# Fitting an antibody to a mycobacterial response regulator

How does an antibody grip a surface that mixes acidic side chains, small nonpolar patches and exposed backbone? Each calls for different chemistry, and all must be met at once. The target here comes from a Mycobacteriaceae response regulator with a CheY-like receiver domain and a helix-turn-helix DNA-binding domain.

Target sequence: MRCLIVDDSAVFVHAACHLLEHQGVTVVGVASTSEEASLRFAELRPDVTLVDVEFGDESGFDVAEQLHAIAPSAPLILVSTHIADHFAEMIASSPSVGFITKSGLTAEAILDLLGGSVEPQDGDRH

Starting antibody Fv: VH: QVQLVESGPALVKPTQTLTLTCSFSGFSLSTSNLGASWIRQPPGKALEWLALIYSSDKKRYSSSLKTRLTISKDTSKSQVVLTMTNMDPVDTATYYCARLAVFDEYGHQGLDLWGRGTLVTVSS VL: QPVLTQPPSASGTPGQRVTISCSGSSSNIRYQAVSWYQQVPGTAPKLLIYGNNKRPSGVPDRFSGSKSATSASLAISGLQSEDEADYYCAAKDTIDYDPLVFGGGTKLTVL

Co-folded model of the target and the binder:
């Protein structure tokens, strides 16, 4: 799985790259601005893109809409330091497949959103 | 008790503009994570989504019909209004109002409360 | 034409388990949450499943949802005569950014 991270926090990016690569996710790029995100997203064609909702002076929801315009079928996941109840509607109305807290970010959390199921691997047996 | 009721004309002539009002009670569209949607169903045919408005006033329209549709809400009147221009006999359908709920912080949503629908016939 | 494809009909006998499929694509079912609606003839639709496999309050646990790749399924166990209805899948479609696209519907007959 090839992952692009869109986040301007060097501390988070470093920790996320280390964690995800240990769990078998390849971080193919990092973008710290919306312009860089658009260029990297188009160039790298990641399997999944993580977009920080708290992204500098820009909204991560706006960046997700920009990336969606480039490749409408490509999965986007929103990330944030904290969940606040007011993000639920913004997530629902966004082109993202879902949301993960930065503290809950794992390869399993990403795969769960991309698979859309919490059932066993062989889901037709239950 | 929680309800939605559709109101508007039963008969519209071709080329006219349809205006439908959804009146709701027992909840507020200023409540976070609640919105409204319009759906239609031609007789004997499938459901077709038309338009949606979130509590934030963010709006979405069916891509095939977006040039003909306008959705708005008036929270103080507990109403959502759909306008559809240039009506044609193929637009004859039952029109439903439904509440949109965003159920969780992951943005999972659904239409969890529906009105009874109102039949609109488009004929000369 | 519906973006989401369902079989036009399904049938079963009381007590059986039946499944209704919904076929989509990478722009919808693959990555977007699926919901299911029940419409008893002459009535408005009712939400059965949201978030692929979650039931709103009041929906019996004999209704369940699942998905794999670009296909979703609604399963009804312990089939009852009151389950005779039309069933619709729905999902967001990201090609045209439609937050809710319905399948063509499946008429379930209880024999």
């Amino acid at each position: 799985m090839r992952c692009l991270i869109v986040d301007d926090s060097a501390v988070f990016v470093h920790a996320a790259c280390h964690l995800l690569e240990h769990q078998g996710v390849t971080v193919v790029g990092v973008a710290s601005t919306s312009e860089e995100a658009s260029l990297r997203f188009a160039e790298l064609r990641p399997d999944v893109t993580l977009v920080d909702v708290e992204f500098g002076d820009e909204s991560g929801f706006d960046v997700a809409e920009q990336l969606h315009a480039i490749a409408p079928s490509a999965p986007l996941i929103l990330v944030s330091t904290h969940i606040a109840d007011h993000f639920a509607e913004m997530i629902a109305s966004s082109p993202s497949v879902g949301f993960i807290t930065k503290s809950g970010l794992t390869a399993e959390a990403i795969l769960d959103l991309l698979g859309g199921s919490v059932e066993p691997q062989d889901g037709d047996r239950h | 008790q929680v309800q939605l009721v559709e109101s508007g004309p039963a008969l519209v002539k071709p080329t006219q503009t349809l205006t439908l009002t959804c009146s709701f009670s027992g909840f507020s569209l200023s409540t976070s994570n609640l919105g409204a949607s319009w759906i239609r169903q031609p007789p004997g045919k499938a459901l077709e989504w038309l338009a949606l408005i979130y509590s934030s006033d963010k709006k979405r329209y069916s891509s095939s019909l977006k040039t003909r549709l306008t959705i708005s809400k008036d929270t103080s009147k507990s109403q959502v209004v759909l306008t559809m221009t240039n009506m044609d006999p193929v637009d004859t359908a039952t029109y439903y109002c439904a509440r949109l709920a965003v159920f969780d912080e992951y943005g999972h949503q659904g239409l969890d409360l529906w009105g009874r629908g109102t039949l609109v016939t488009v004929s000369s | 034409q519906p973006v989401l494809t369902q079989p036009p009909s399904a049938s079963g006998t009381p007590g059986q388990r039946v499944t209704i499929s919904c076929s989509g694509s990478s722009s919808n079912i693959r990555y977007q949450a699926v919901s299911w609606y029940q419409q008893v003839p002459g009535t408005a639709p009712k939400l059965l499943i949201y978030g692929n496999n979650k039931r709103p309050s009041g929906v019996p646990d004999r209704f369940s949802g699942s998905k794999s790749a670009t296909s979703a399924s609604l399963a009804i166990s312990g089939l009852q005569s009151e389950d005779e209805a039309d069933y619709y899948c729905a999902a967001k479609d990201t090609i045209d950014y439609d937050p809710l696209v319905f399948g063509g519907g499946t008429k379930l007959t209880v024999l």

Heavy and light chain residues carry the prefixes H: and L:, while target residues have none. Numbering is sequential along each chain. All structures and shifts in binding are computed, and none is confirmed by measurement. Each mutant is built on and compared with the reference, the best design so far.

## H:V102T and L:N52E

H:V102 in CDR-H3 packs against A88, E89 and A92, while L:N52 in CDR-L2 has no steady contact. True or false: with H:V102T and L:N52E, predicted binding falls below that of the reference.

Result: True, and by a wide margin. No reliable binding mode emerges. Threonine may be too polar for this alanine-rich helix face, but the added glutamate could also be responsible.

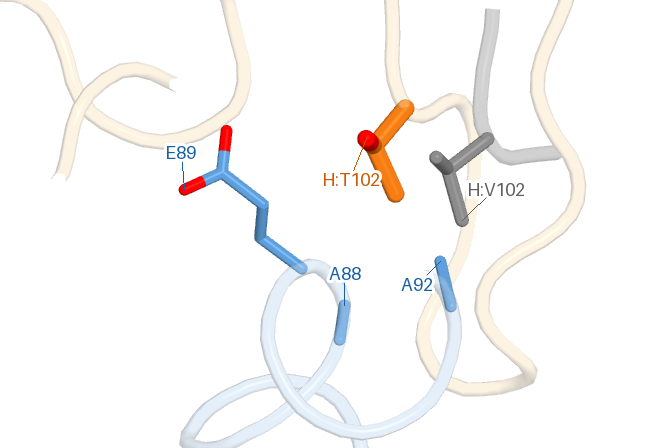
H:V102T beside A88, E89 and A92, with the old side chain gray, the new one orange and target residues blue. These views use one predicted model apiece and draw its polar contacts as dashes; the text goes by what most predictions agree on, which may be fewer bonds.

## L:N52D

L:N52 makes no lasting contact with the target. How would binding shift with L:N52D alone?

Result: It would probably not shift. The aspartate rests on V118, L:N53 reaches Q121, and backbone hydrogen bonds form from L:A69 to G116 and from H:N33 to E89. These extra contacts apparently add little.

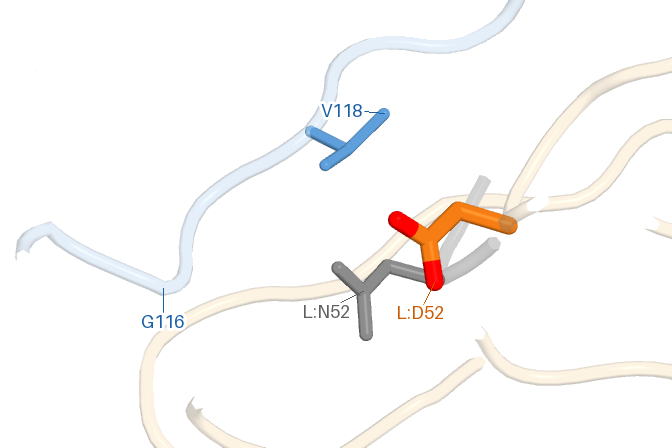
L:N52D with G116 and V118.

## L:R30P

L:R30 in CDR-L1 hydrogen bonds to the backbone of L114. Say what L:R30P does to the modelled interaction.

Result: Nothing notable. Proline loses that bond and only grazes G115, while L:Y97 gains packing against H68. The arginine's bond seems dispensable.

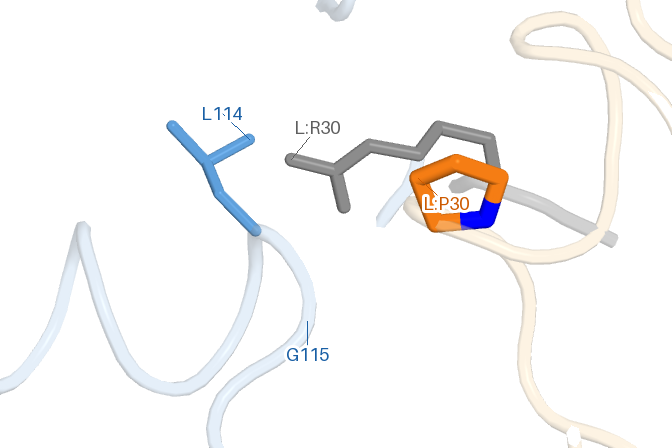
L:R30P with L114 and G115.

## H:Y54R and H:E105D

H:Y54 in CDR-H2 lies against E89 and S93, and H:E105 in CDR-H3 against I83. Is the mutant with H:Y54R and H:E105D predicted to be the better binder?

Result: No, it is predicted to be worse, and its placement is uncertain. Arginine gives up the aromatic ring, and aspartate has less carbon chain to offer I83. Either could matter.

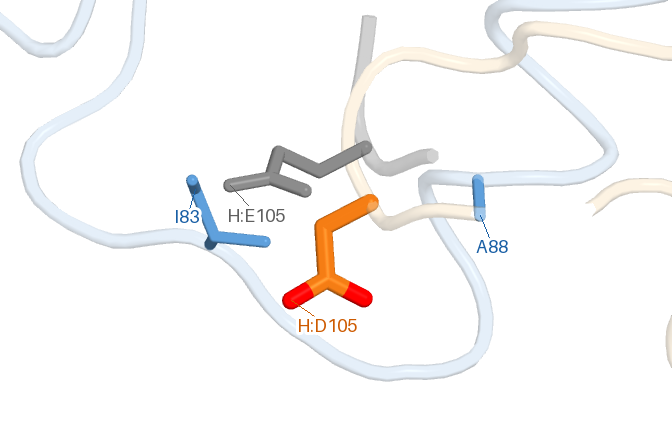
H:E105D with I83 and A88.

## L:Q32N

L:Q32 in CDR-L1 brushes P95, S96 and V97. Is L:Q32N worth pursuing for binding?

Result: No, predicted binding is far worse, with no dependable model of the complex. Asparagine keeps the amide but is one carbon shorter, so reach may matter. The light original contacts do not explain so large a loss.

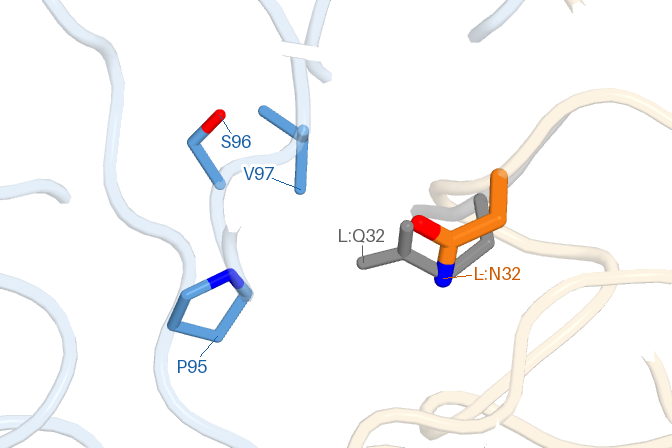
L:Q32N with P95, S96 and V97.

## H:G107P and L:N53S

H:G107 in CDR-H3 skims A88, I91 and A92, and L:N53 in CDR-L2 just meets V118. Could H:G107P with L:N53S give a tighter hold?

Result: No, the computed hold is much looser, and the antibody finds no convincing position. Proline may forbid a loop shape that glycine allows, although the loss of the light chain amide may also contribute.

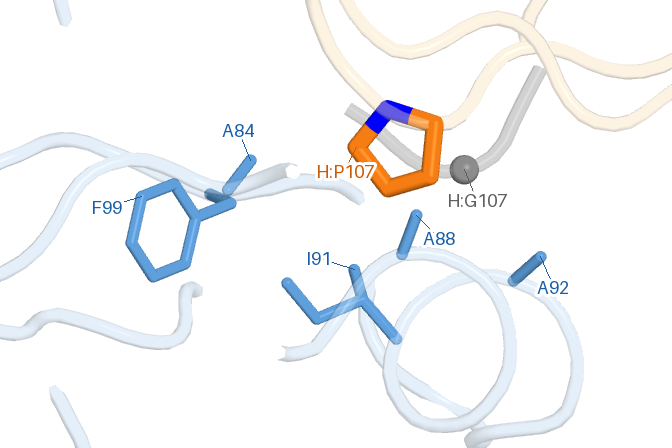
H:G107P with A88, I91, A92 and nearby residues.

## H:Y54R and H:S56N

H:Y54 covers E89 and S93, while H:S56 hydrogen bonds to E89 through both backbone and side chain. True or false: H:Y54R with H:S56N lowers predicted binding.

Result: True, it drops sharply, leaving no trustworthy arrangement. Both mutants containing H:Y54R fare poorly, which suggests that the ring's packing is worth more than a positive charge near E89. Neither isolates that change.

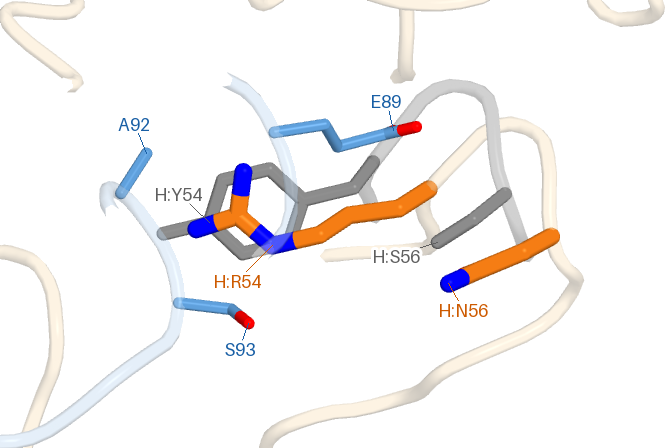
H:Y54R and H:S56N with E89, A92 and S93.

## H:R60K

H:R60 in CDR-H2 forms a salt bridge with E65 and a hydrogen bond to the S93 backbone. How would binding shift with H:R60K?

Result: It would probably stay about the same. Lysine loses both interactions and keeps only a faint touch on S93. H:K58 also pairs with E65, perhaps making a second bridge unnecessary.

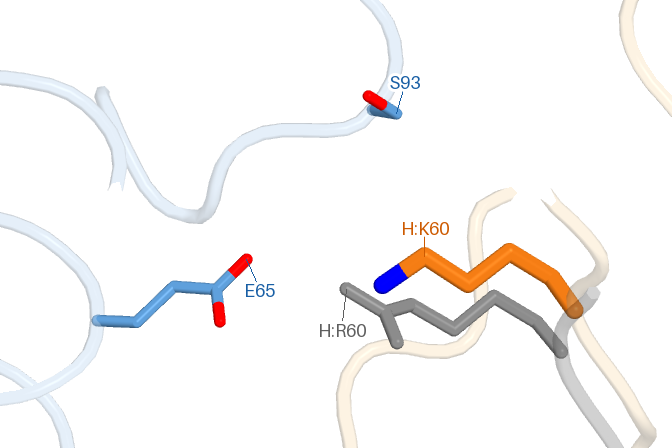
H:R60K with E65 and S93.

## H:F103Y and L:Q32D

H:F103 in CDR-H3 has no consistent target contact, and L:Q32 lightly touches P95, S96 and V97. Say what H:F103Y with L:Q32D does to the modelled interaction.

Result: It loosens it greatly, and no credible complex emerges. Aspartate, like asparagine, shortens L:Q32, so lost reach would fit both outcomes. The new tyrosine hydroxyl may also play a part.

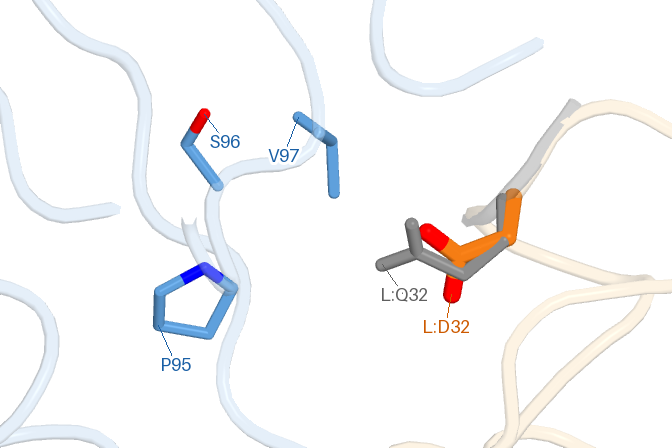
L:Q32D with P95, S96 and V97.

## L:I95Y

L:I95 in CDR-L3 makes only glancing contact with P72 and S73. Is L:I95Y predicted to be the better binder?

Result: No, it is predicted to be comparable. Tyrosine packs against P72, as aromatic rings often do with proline, but the contact may be too peripheral to help.

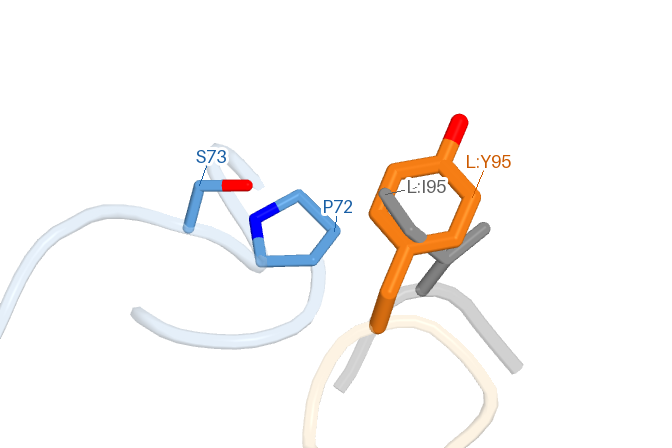
L:I95Y with P72 and S73.

## H:K58R

H:K58 in CDR-H2 forms a salt bridge with E65 and both packs against and hydrogen bonds to S93. Is H:K58R worth pursuing?

Result: Not for binding, which is predicted to be essentially unchanged. Arginine keeps these interactions and also touches M90. Either long, positive side chain appears to serve.

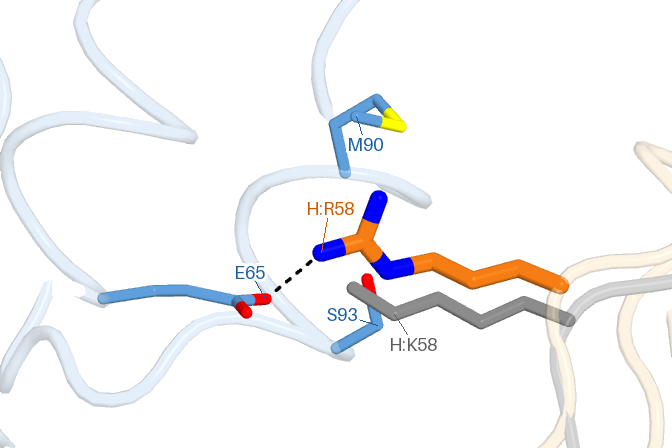
H:K58R with E65, M90 and S93.

## L:S26V

L:S26 in CDR-L1 is at the very edge of contact with S73. Could L:S26V give a tighter hold?

Result: No, the computed hold stays similar. Valine finds no steady partner, so this position probably contributes little. Elsewhere, hydrogen bonds appear between the H:N33 backbone and E89, and between L:Y97 and the S94 backbone.

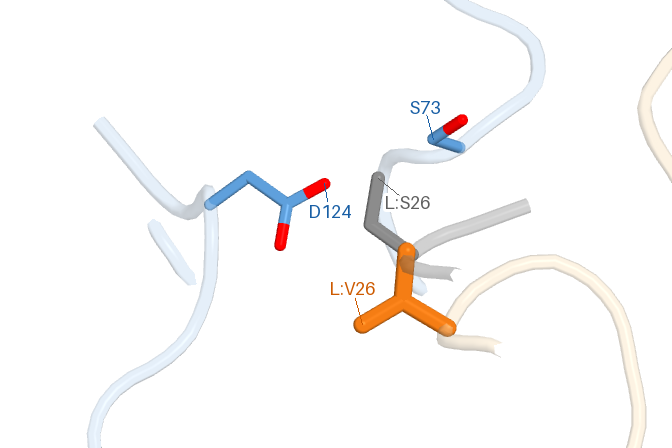
L:S26V with S73 and D124.

## H:S56N and L:Y97F

H:S56 hydrogen bonds to E89. L:Y97 in CDR-L3 packs against S94 and P95 and hydrogen bonds to E65 and the S93 backbone. True or false: H:S56N with L:Y97F lowers predicted binding.

Result: False, it is about as good. Asparagine keeps only the backbone bond to E89, and phenylalanine keeps only the packing, so the lost side-chain bonds seem expendable. Tolerance of H:S56N here also casts more suspicion on H:Y54R.

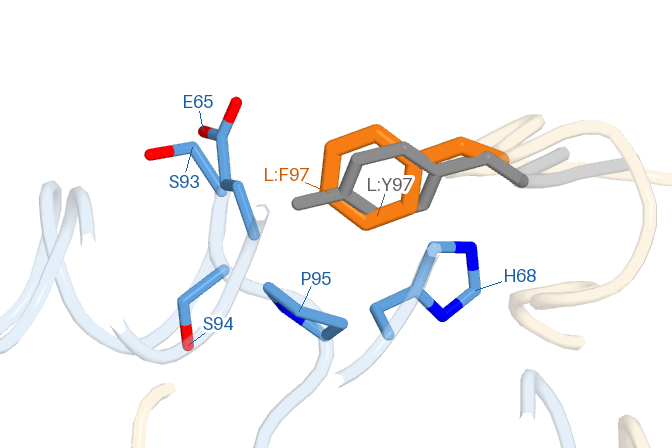
L:Y97F with E65, H68, S93, S94 and P95.

## L:T94N

L:T94 in CDR-L3 packs against H68, hydrogen bonds to it through its own backbone, and also bonds to the P72 backbone. How would binding shift with L:T94N?

Result: It would probably strengthen, and this mutant becomes the reference. Asparagine keeps the H68 contacts but trades P72 for packing and a hydrogen bond at the P95 backbone. Its longer reach plausibly ties the H68 helix and the P95 loop to one residue. Contacts from L:N53 to Q121 and L:A69 to G116 also appear, but those brought no predicted gain with L:N52D.

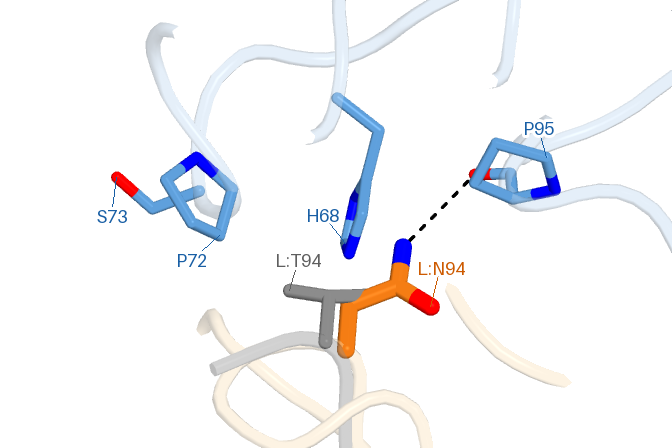
L:T94N with H68, P72, S73 and P95.

## H:N33F and L:N53G

In the reference, now carrying L:T94N, H:N33 in CDR-H1 hydrogen bonds to the E89 backbone. L:N53 packs against V118 and Q121 and bonds to the E119 backbone. Say what H:N33F with L:N53G does to the modelled interaction.

Result: It loosens it severely. Phenylalanine lies against D85 and A88 without the hydrogen bond, and glycine has no steady contact. L:Y31 gains packing on P75, but H:V102 loses E89, L:R30 loses L114 and L:N52 loses V118. The bulky ring may displace the helix, or glycine may release the target's tail.

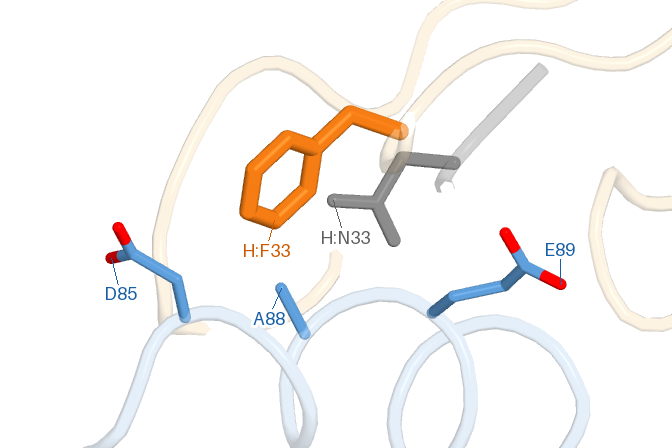
H:N33F with D85, A88 and E89.

## H:E105P and H:Y106N

In CDR-H3, H:E105 rests against I83 and H:Y106 against F99. Is the mutant with H:E105P and H:Y106N predicted to be the better binder?

Result: Yes, far better, and it becomes the reference. Proline keeps the I83 packing, while asparagine replaces ring packing with a hydrogen bond to the F99 backbone. L:Q32 loses a bond it makes to the S96 backbone in the previous reference. Proline may stiffen the loop and remove an awkward charge near D85, and the amide may suit the exposed strand, but their contributions cannot be separated.

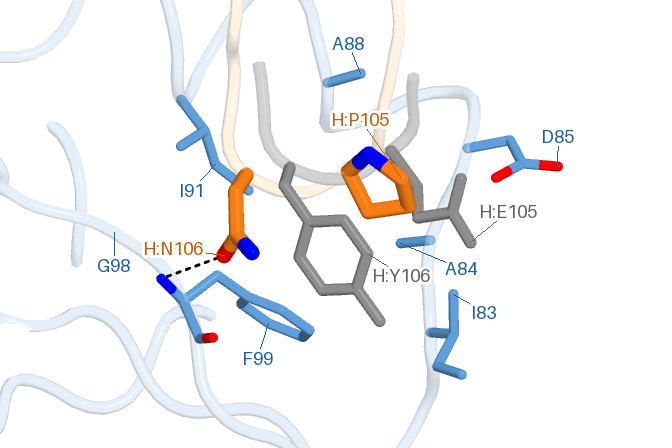
H:E105P and H:Y106N with I83, D85, F99 and nearby residues.

## What this target wants from a binder

The best design carries L:T94N, H:E105P and H:Y106N. Its modelled interface is confident, and it is predicted to bind far better than the start.

Final sequence: VH: QVQLVESGPALVKPTQTLTLTCSFSGFSLSTSNLGASWIRQPPGKALEWLALIYSSDKKRYSSSLKTRLTISKDTSKSQVVLTMTNMDPVDTATYYCARLAVFDPNGHQGLDLWGRGTLVTVSS VL: QPVLTQPPSASGTPGQRVTISCSGSSSNIRYQAVSWYQQVPGTAPKLLIYGNNKRPSGVPDRFSGSKSATSASLAISGLQSEDEADYYCAAKDNIDYDPLVFGGGTKLTVL

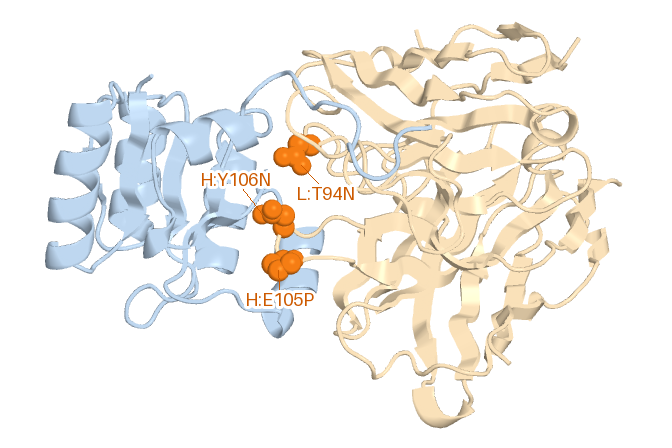
The final complex, with the target pale blue, the binder pale orange and the changed side chains as orange spheres.

The predictions favor snug packing along the helix face from A88 to S93, supplied by H:V102 and aromatic H:Y54, with small polar H:N33, H:S55 and H:S56 addressing E89. E65 is met by positive side chains at H:K58 and H:R60, where lysine and arginine each serve. A ring at L:Y97, with or without its hydroxyl, covers S94 and P95, and L:Y31 covers P75, V97 and L114.

The predicted gains both involve asparagine bonding to exposed target backbone: L:N94 at P95 and H:N106 at F99, the latter together with H:P105 against I83. Extra peripheral contacts alone bring little.

The clearest thing to avoid is shortening L:Q32. H:Y54R is also suspect. H:V102T, H:G107P, H:N33F and smaller residues at L:N53 deserve caution too, although each appears only in a double mutant and cannot be blamed alone.